Side-chain substitutions in a minibinder against the immunity protein Imm1

Target sequence: MVTDSRAPITHWGFIARDELSDDVDVVGEVSALNAAGVDVGWMWELGETRPDPETEEEGPTLAFGVHNAVGFLQWHDGADVLVPTTGTNADWVEYRSAGLHPALIRPHAEVPVELVLAAVVEYLDTGQRPTCVEWEPGASLRSRS

Starting binder sequence: GYEELKKIFNQYKKRSKEIEKEVPELERKTKKSEYGRHLMINLKTFISAFKKLKFDEDSFKFQANLGKNIIKTYKLLQNIAAQ

Structure prediction before any mutation:
Amino acid sequence: MVTDSRAPITHWGFIARDELSDDVDVVGEVSALNAAGVDVGWMWELGETRPDPETEEEGPTLAFGVHNAVGFLQWHDGADVLVPTTGTNADWVEYRSAGLHPALIRPHAEVPVELVLAAVVEYLDTGQRPTCVEWEPGASLRSRS
Amino acid sequence: GYEELKKIFNQYKKRSKEIEKEVPELERKTKKSEYGRHLMINLKTFISAFKKLKFDEDSFKFQANLGKNIIKTYKLLQNIAAQ
Repeated sequence: MVTDSRAPITHWGFIARDELSDDVDVVGEVSALNAAGVDVGWMWELGETRPDPETEEEGPTLAFGVHNAVGFLQWHDGADVLVPTTGTNADWVEYRSAGLHPALIRPHAEVPVELVLAAVVEYLDTGQRPTCVEWEPGASLRSRS
Repeated sequence: GYEELKKIFNQYKKRSKEIEKEVPELERKTKKSEYGRHLMINLKTFISAFKKLKFDEDSFKFQANLGKNIIKTYKLLQNIAAQ
């Protein structure tokens, strides 16, 4: 087994299931990073295959982040964005894509970090929208009503 | 291989430059939306960071993620501008 000295998976930002080897523990690496305590949350996106700029096609993705006791979840499928029905943040919150680039996440996406990690485990196993989360349409791209 | 990854990086760079030219008008069209203002902050941050990059095979996945974020954020802003 050749040890890759390139950036760790937590610095990829987009994590494609088809690029993961059997010995990579995404949940373990994210958990260890979070357990050390993070001042500003980190975020990633999980998908089946890495997007191609030529086609700009993107399959469904699970966006997630961790911020100590909480984290966030969003399910993206084209222009449709789903959030957990139990999301608690009232305001936009800064997370950092791959720990580096600030990005504001929408209201009503933050949940206990345990649910975030459970959703990531299920996605990595199935490639499908996690069923451990109850989802609803996010209102941020349309009028709230 | 190296040449394929460099080609993809250059495609993102070209796309980022095209999107950057649209930023002033896109910002004007989306500034009344709170979501639009927050996405514009994200887009500008991503474009600025990507401009500083030189192709690096060892960090390609990181570089490609930044390029993908530019495109995704731009498309979300276009949806808002169309409202």

The target was Imm1, the immunity protein of a predicted polymorphic toxin system from Actinokineospora, and the binder was a three-helix protein of 83 residues. Helix 1 lay against the target loop running from Pro51 to Glu56. Helix 2 covered target Trp92 and the strand from His101 to Leu104. Helix 3 crossed target Trp12, Phe14 and Ser97 and reached the acidic side chains of Glu45 and Glu56.

All structures and binding effects came from computed models of the complex, not from measurement. Each variant was compared with the parent sequence, meaning the best design up to that point.

Variant 1. Asparagine was put in place of Lys61, a helix 3 residue that lay against target Trp12, Glu19 and Arg50. The modelled interaction became much weaker, and the substitution was dropped. No reliable binding arrangement was predicted, so the new contacts were unknown. Asparagine probably lacked the reach to cover the tryptophan, and it offered no positive charge near the glutamate.

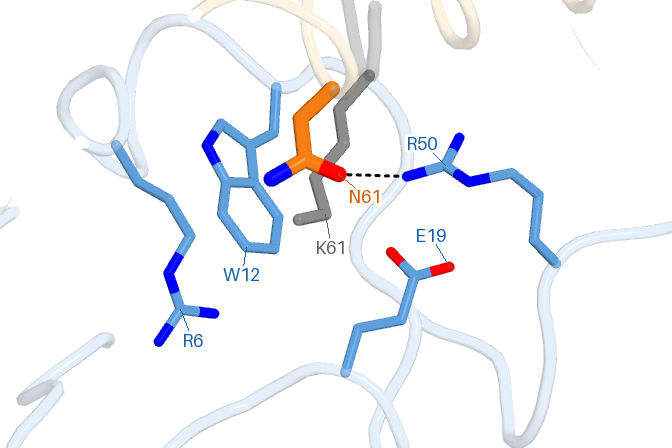
Asparagine (orange) in place of binder Lys61 (gray), with target Arg6, Trp12, Glu19 and Arg50 in blue. The close-ups each come from a single predicted structure, whose polar contacts are dashed; the description keeps to bonds found in a majority of the models.

Variant 2. Helix 2 received tryptophan in place of Asn42, which touched target Ala103 and hydrogen-bonded to the backbone of target Leu104. This greatly weakened the modelled interaction, and the parent sequence stood. The binder could not be placed with confidence. A bulky indole may not have fitted where a small amide approached the target backbone so closely.

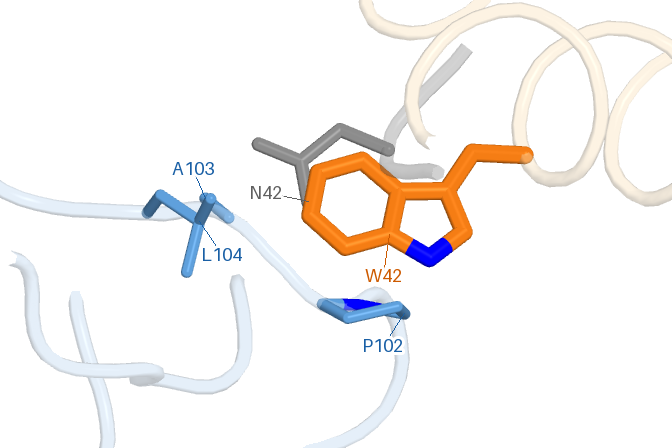
Tryptophan in place of binder Asn42, beside target Pro102, Ala103 and Leu104.

Variant 3. This variant had phenylalanine in place of His38, whose ring rested on target Trp92 and Leu104 from helix 2. The modelled interaction was far weaker, so histidine stayed. Although the predicted complex was too uncertain to interpret, the result suggested that an aromatic ring alone was insufficient, and that histidine's polarity or smaller size mattered.

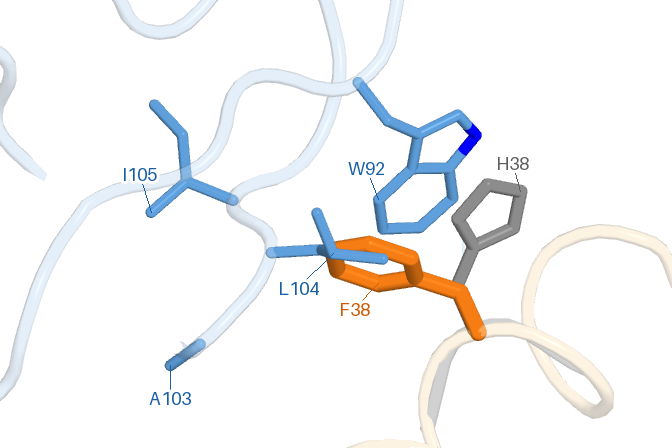
Phenylalanine in place of binder His38, overlaid on the parent complex near target Trp92, Ala103 and Leu104.

Variant 4. On helix 1, phenylalanine stood in place of Tyr12, which had contacted target Pro53 and hydrogen-bonded to the backbone of target Pro51. A much weaker modelled interaction followed, and the variant was set aside. It gave no dependable structure. Since phenylalanine lacks only the hydroxyl group, loss of that hydrogen bond was the likeliest cause.

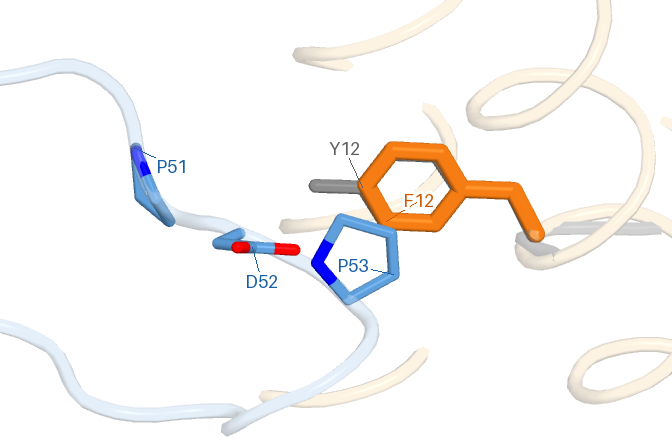
Phenylalanine in place of binder Tyr12, overlaid on the parent complex beside target Pro51, Asp52 and Pro53.

Variant 5. Serine was introduced in place of Leu66, a helix 3 residue that leaned on target His101. The modelled interaction weakened sharply, and leucine was retained. The binder's position became uncertain, plausibly because a small polar residue could not cover the histidine ring. Serine also supports a helix less well than leucine.

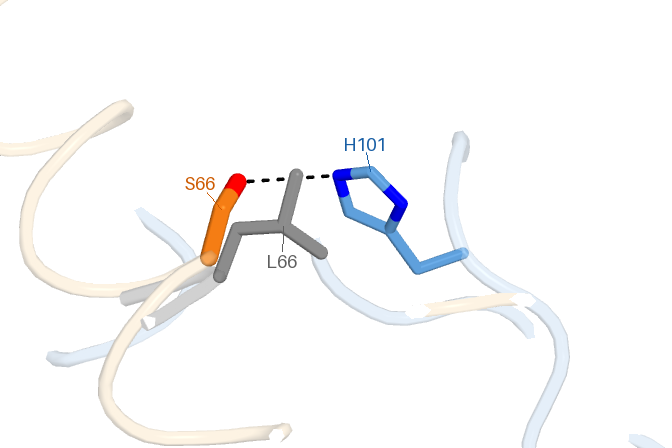
Serine in place of binder Leu66, next to target His101.

Variant 6. Helix 3 carried leucine in place of Ile71, which had touched target Glu56. The variant had a far weaker modelled interaction and was discarded. No trustworthy complex emerged, and the original contact did not explain so large an effect from merely moving a side-chain branch.

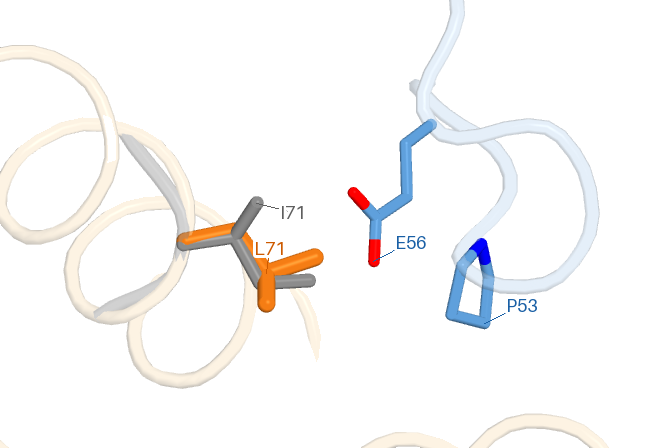
Leucine in place of binder Ile71, overlaid on the parent complex near target Pro53 and Glu56.

Variant 7. Alanine was put in place of Lys72, which formed a salt bridge from helix 3 to target Glu45. The modelled interaction grew much weaker, leaving the parent sequence unchanged. The prediction did not settle on a convincing complex, probably because alanine could supply neither the charge nor the length for that ion pair.

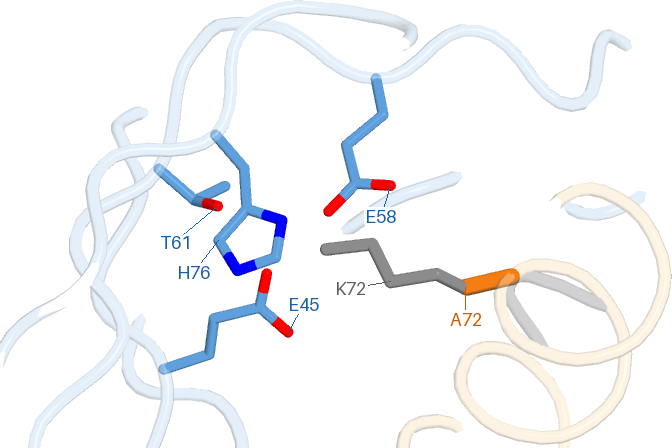
Alanine in place of binder Lys72, overlaid on the parent complex with target Glu45, Glu58, Thr61 and His76.

Variant 8. Helix 2 received threonine in place of Tyr35, which lay against target Trp92 and Leu141 and hydrogen-bonded to target Arg106. The modelled interaction became much stronger, and this variant became the parent sequence. Threonine kept only the Trp92 contact. Elsewhere, binder Ile41 and Asn42 gained packing against target Leu104, while binder Phe46 lost its contact with target His101 and binder Lys61 came near the like charge of target Arg50. The smaller side chain may have let helix 2 sit better against the target strand, outweighing the contacts given up.

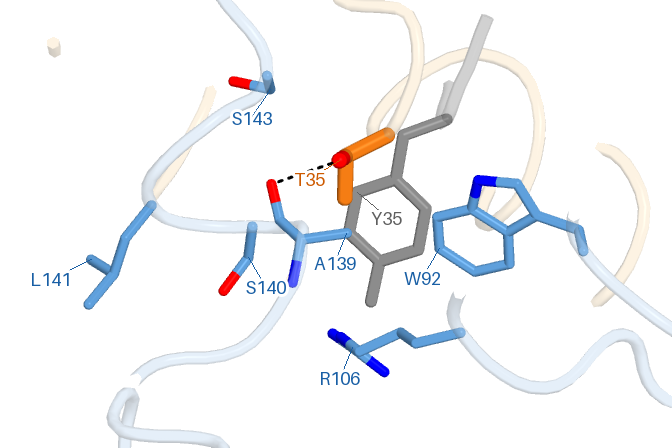
Threonine in place of binder Tyr35, among target Trp92, Arg106, Ser140 and Leu141.

Variant 9. This variant had serine in place of Ala49, a helix 2 residue touching target His101. The modelled interaction was essentially unchanged, and alanine stayed. Serine made the same contact, and binder Leu39 now touched target Trp92. The added hydroxyl apparently found no useful partner.

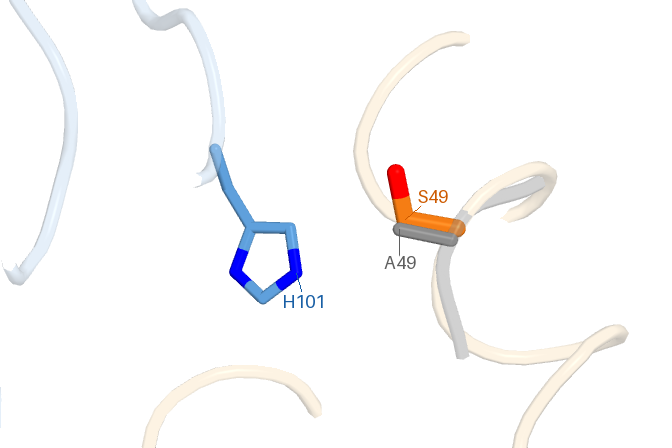
Serine in place of binder Ala49, beside target His101.

Variant 10. Lysine was introduced in place of Ile71, the helix 3 neighbour of target Glu56. The strength of the modelled interaction held about level, and the substitution was not adopted. Lysine touched target Pro53 and hydrogen-bonded to the backbone of target Asp52, Pro53 and Thr55. Among other shifts, however, binder Arg15 lost its salt bridge to target Glu56, so gains and losses may have cancelled. Position 71 evidently did not require a hydrophobic residue, though comparison with leucine was uncertain because the parent sequences differed.

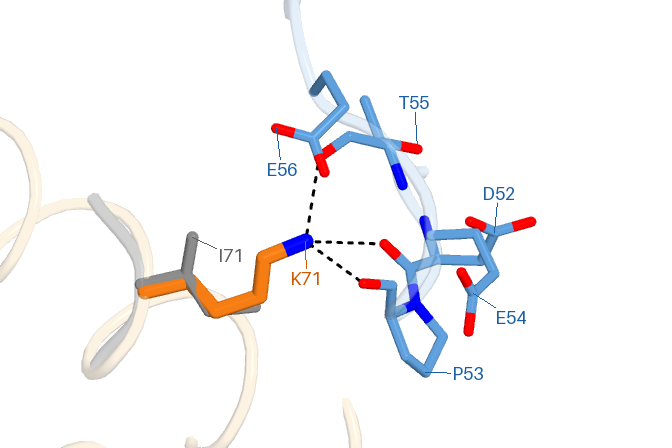
Lysine in place of binder Ile71, along the target loop from Asp52 to Glu56.

Variant 11. Helix 3 carried leucine in place of Lys72, which in this parent sequence formed salt bridges with target Glu45 and Glu58 and a hydrogen bond with target Thr61. The modelled interaction was far weaker, so lysine remained. Leucine only grazed target Glu45, Glu58 and His76. Together with the alanine variant, this suggested that the acidic patch needed a charged partner, which hydrophobic bulk could not replace.

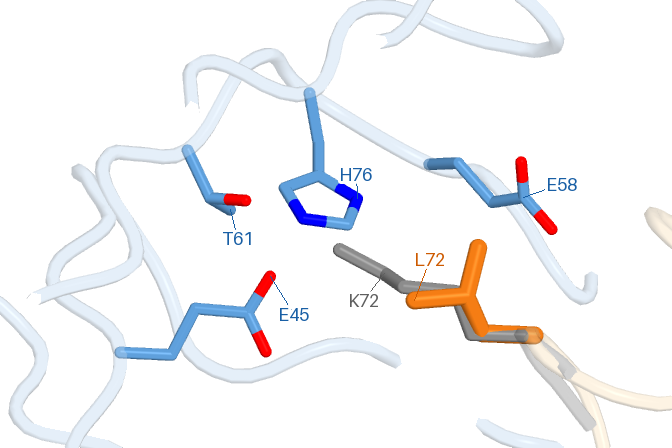
Leucine in place of binder Lys72, with target Glu45, Glu58, Thr61 and His76.

Variant 12. Glutamine was put in place of Phe62, whose ring projected from helix 3 onto target Ala98, Leu100 and His101. The modelled interaction got stronger, and Gln62 joined Thr35 in the parent sequence. Glutamine stayed against target Leu100, touched target His11 and hydrogen-bonded to its backbone. Binder Phe46 regained contact with target His101 as binder Ala49 lost it. The gain probably came from adding a backbone hydrogen bond while another ring covered His101.

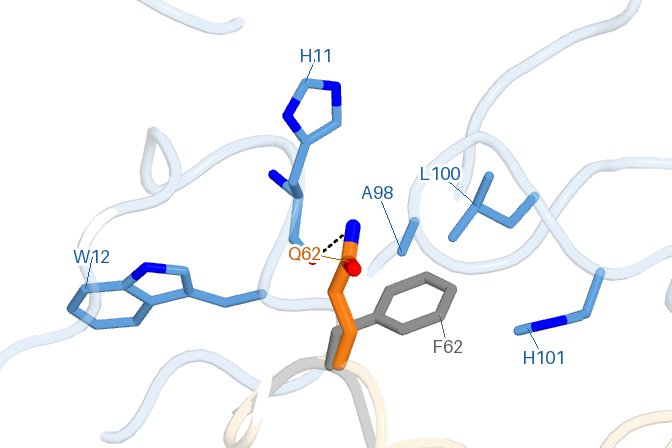
Glutamine in place of binder Phe62, near target His11, Ala98, Leu100 and His101.

Variant 13. Helix 2 received glutamate in place of Phe46, which rested on target His101 and Ala103. This made the modelled interaction much weaker, and phenylalanine was kept. Glutamate scarcely reached target Pro102, and the binder shifted. Some new contacts formed, but the hydrogen bonds from binder Tyr12 to target Pro51 and from binder Glu34 to target Trp92 were lost. The ring's nonpolar packing seemed to have helped seat the whole binder.

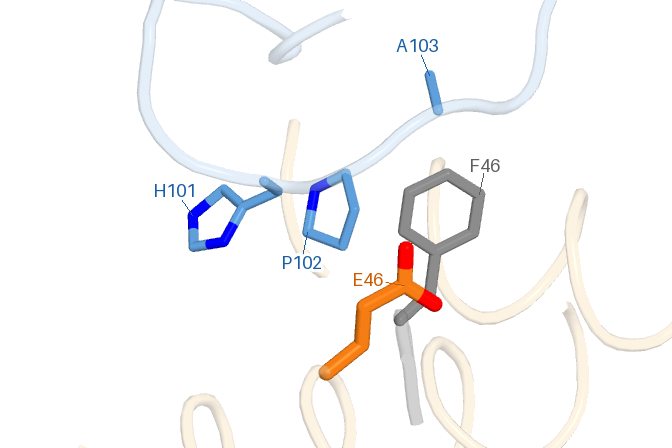
Glutamate in place of binder Phe46, beside target His101, Pro102 and Ala103.

Variant 14. This variant had lysine in place of Glu34, a helix 2 residue that lay against target Trp92 and hydrogen-bonded to it. The modelled interaction weakened greatly, and the parent sequence stood. Lysine left the tryptophan and formed a salt bridge with target Asp91. Its amino group cannot accept a hydrogen bond from an indole, and the new ion pair was apparently poor compensation.

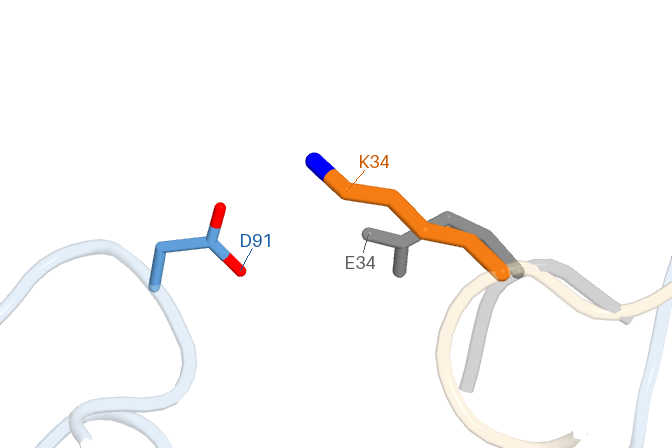
Lysine in place of binder Glu34, near target Asp91, with the parent binder overlaid on the variant complex.

Variant 15. Arginine was introduced in place of Leu66, the helix 3 partner of target His101. A far weaker modelled interaction resulted, and the substitution was dropped. The binder had no reliable placement. Since both small serine and long, charged arginine fared badly, the position appeared to need a medium-sized hydrophobic side chain.

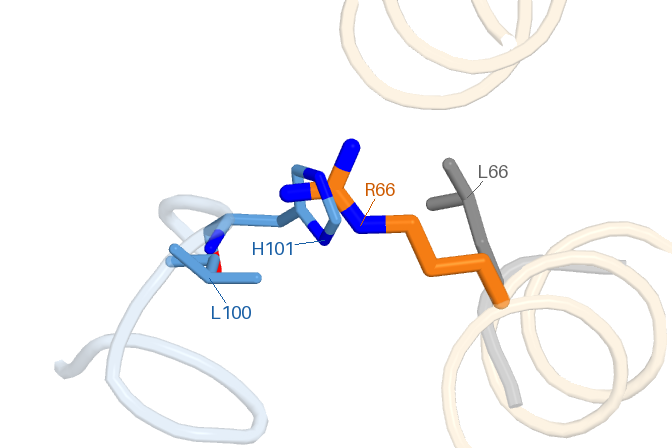
Arginine in place of binder Leu66, overlaid on the parent complex by target Leu100 and His101.

Variant 16. At the binder's amino terminus, asparagine stood in place of Gly1, which had made no persistent contact with the target. The modelled interaction stayed about the same, and glycine was retained. Asparagine found no lasting partner either, although binder Lys72 now touched target His76. The terminus probably contributed little to the interface.

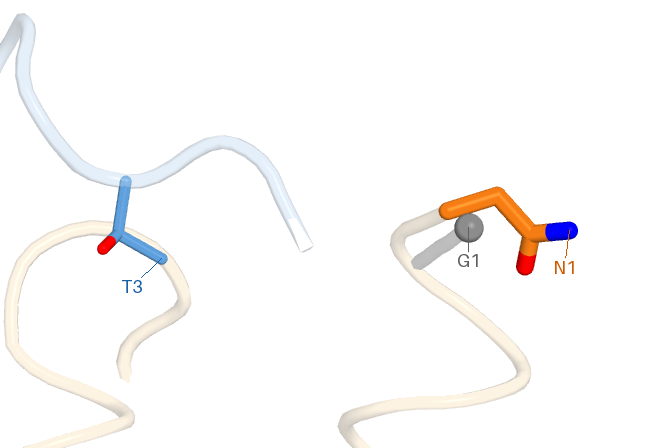
Asparagine in place of binder Gly1, with target Thr3.

Variant 17. Helix 3 carried asparagine in place of Lys68, which lay against target Phe14 and Pro51 and formed a salt bridge with target Glu45. There was no appreciable change in the strength of the modelled interaction, and the variant was not adopted. Asparagine kept only the Pro51 contact, while binder Lys72 gained one with target His76. The lost salt bridge may have been dispensable because Lys72 also paired with Glu45.

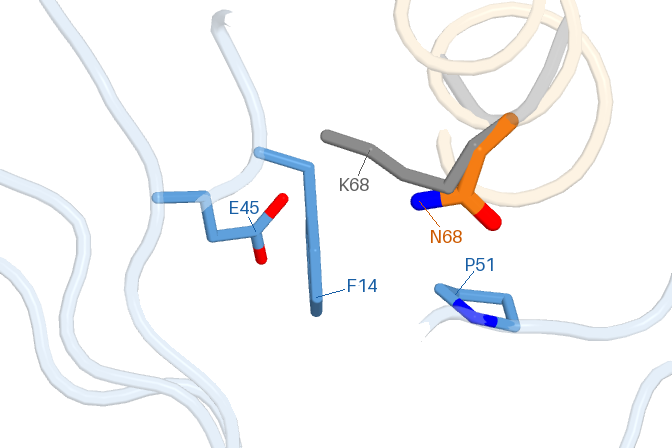
Asparagine in place of binder Lys68, near target Phe14, Glu45 and Pro51.

The best design was variant 12, with threonine in place of Tyr35 and glutamine in place of Phe62. Its modelled interaction was much stronger than that of the starting binder, and its interface was predicted with confidence.

Final binder sequence: GYEELKKIFNQYKKRSKEIEKEVPELERKTKKSETGRHLMINLKTFISAFKKLKFDEDSFKQQANLGKNIIKTYKLLQNIAAQ

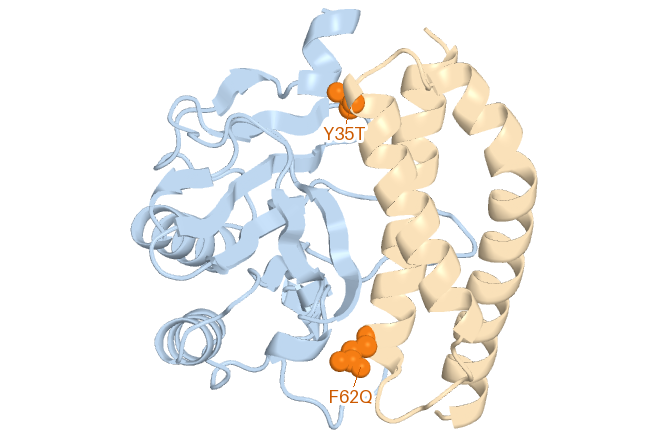
The final complex, with the target in pale blue, the binder in pale orange, and binder Thr35 and Gln62 as orange spheres.

On helix 2, the predictions favored compact threonine over tyrosine at position 35 and a hydrogen-bond acceptor at 34, both facing target Trp92. Over target His101 they favored hydrophobic side chains, namely binder Phe46 and Leu66. On helix 3 they also favored an amide at 62, reaching the backbone of target His11, and a long, positive side chain at 72, paired with target Glu45. Binder Tyr12, His38, Asn42 and Lys61 also seemed worth keeping, although each was tested only once, in a starting design that may have been easy to disturb.

Binder positions 1, 49 and 68 each tolerated a polar replacement, and position 71 tolerated lysine. The changes to avoid, according to the models, were charge at 46, polar residues at 66, charge reversal at 34, loss of charge at 72, bulk at 42 and leucine at 71.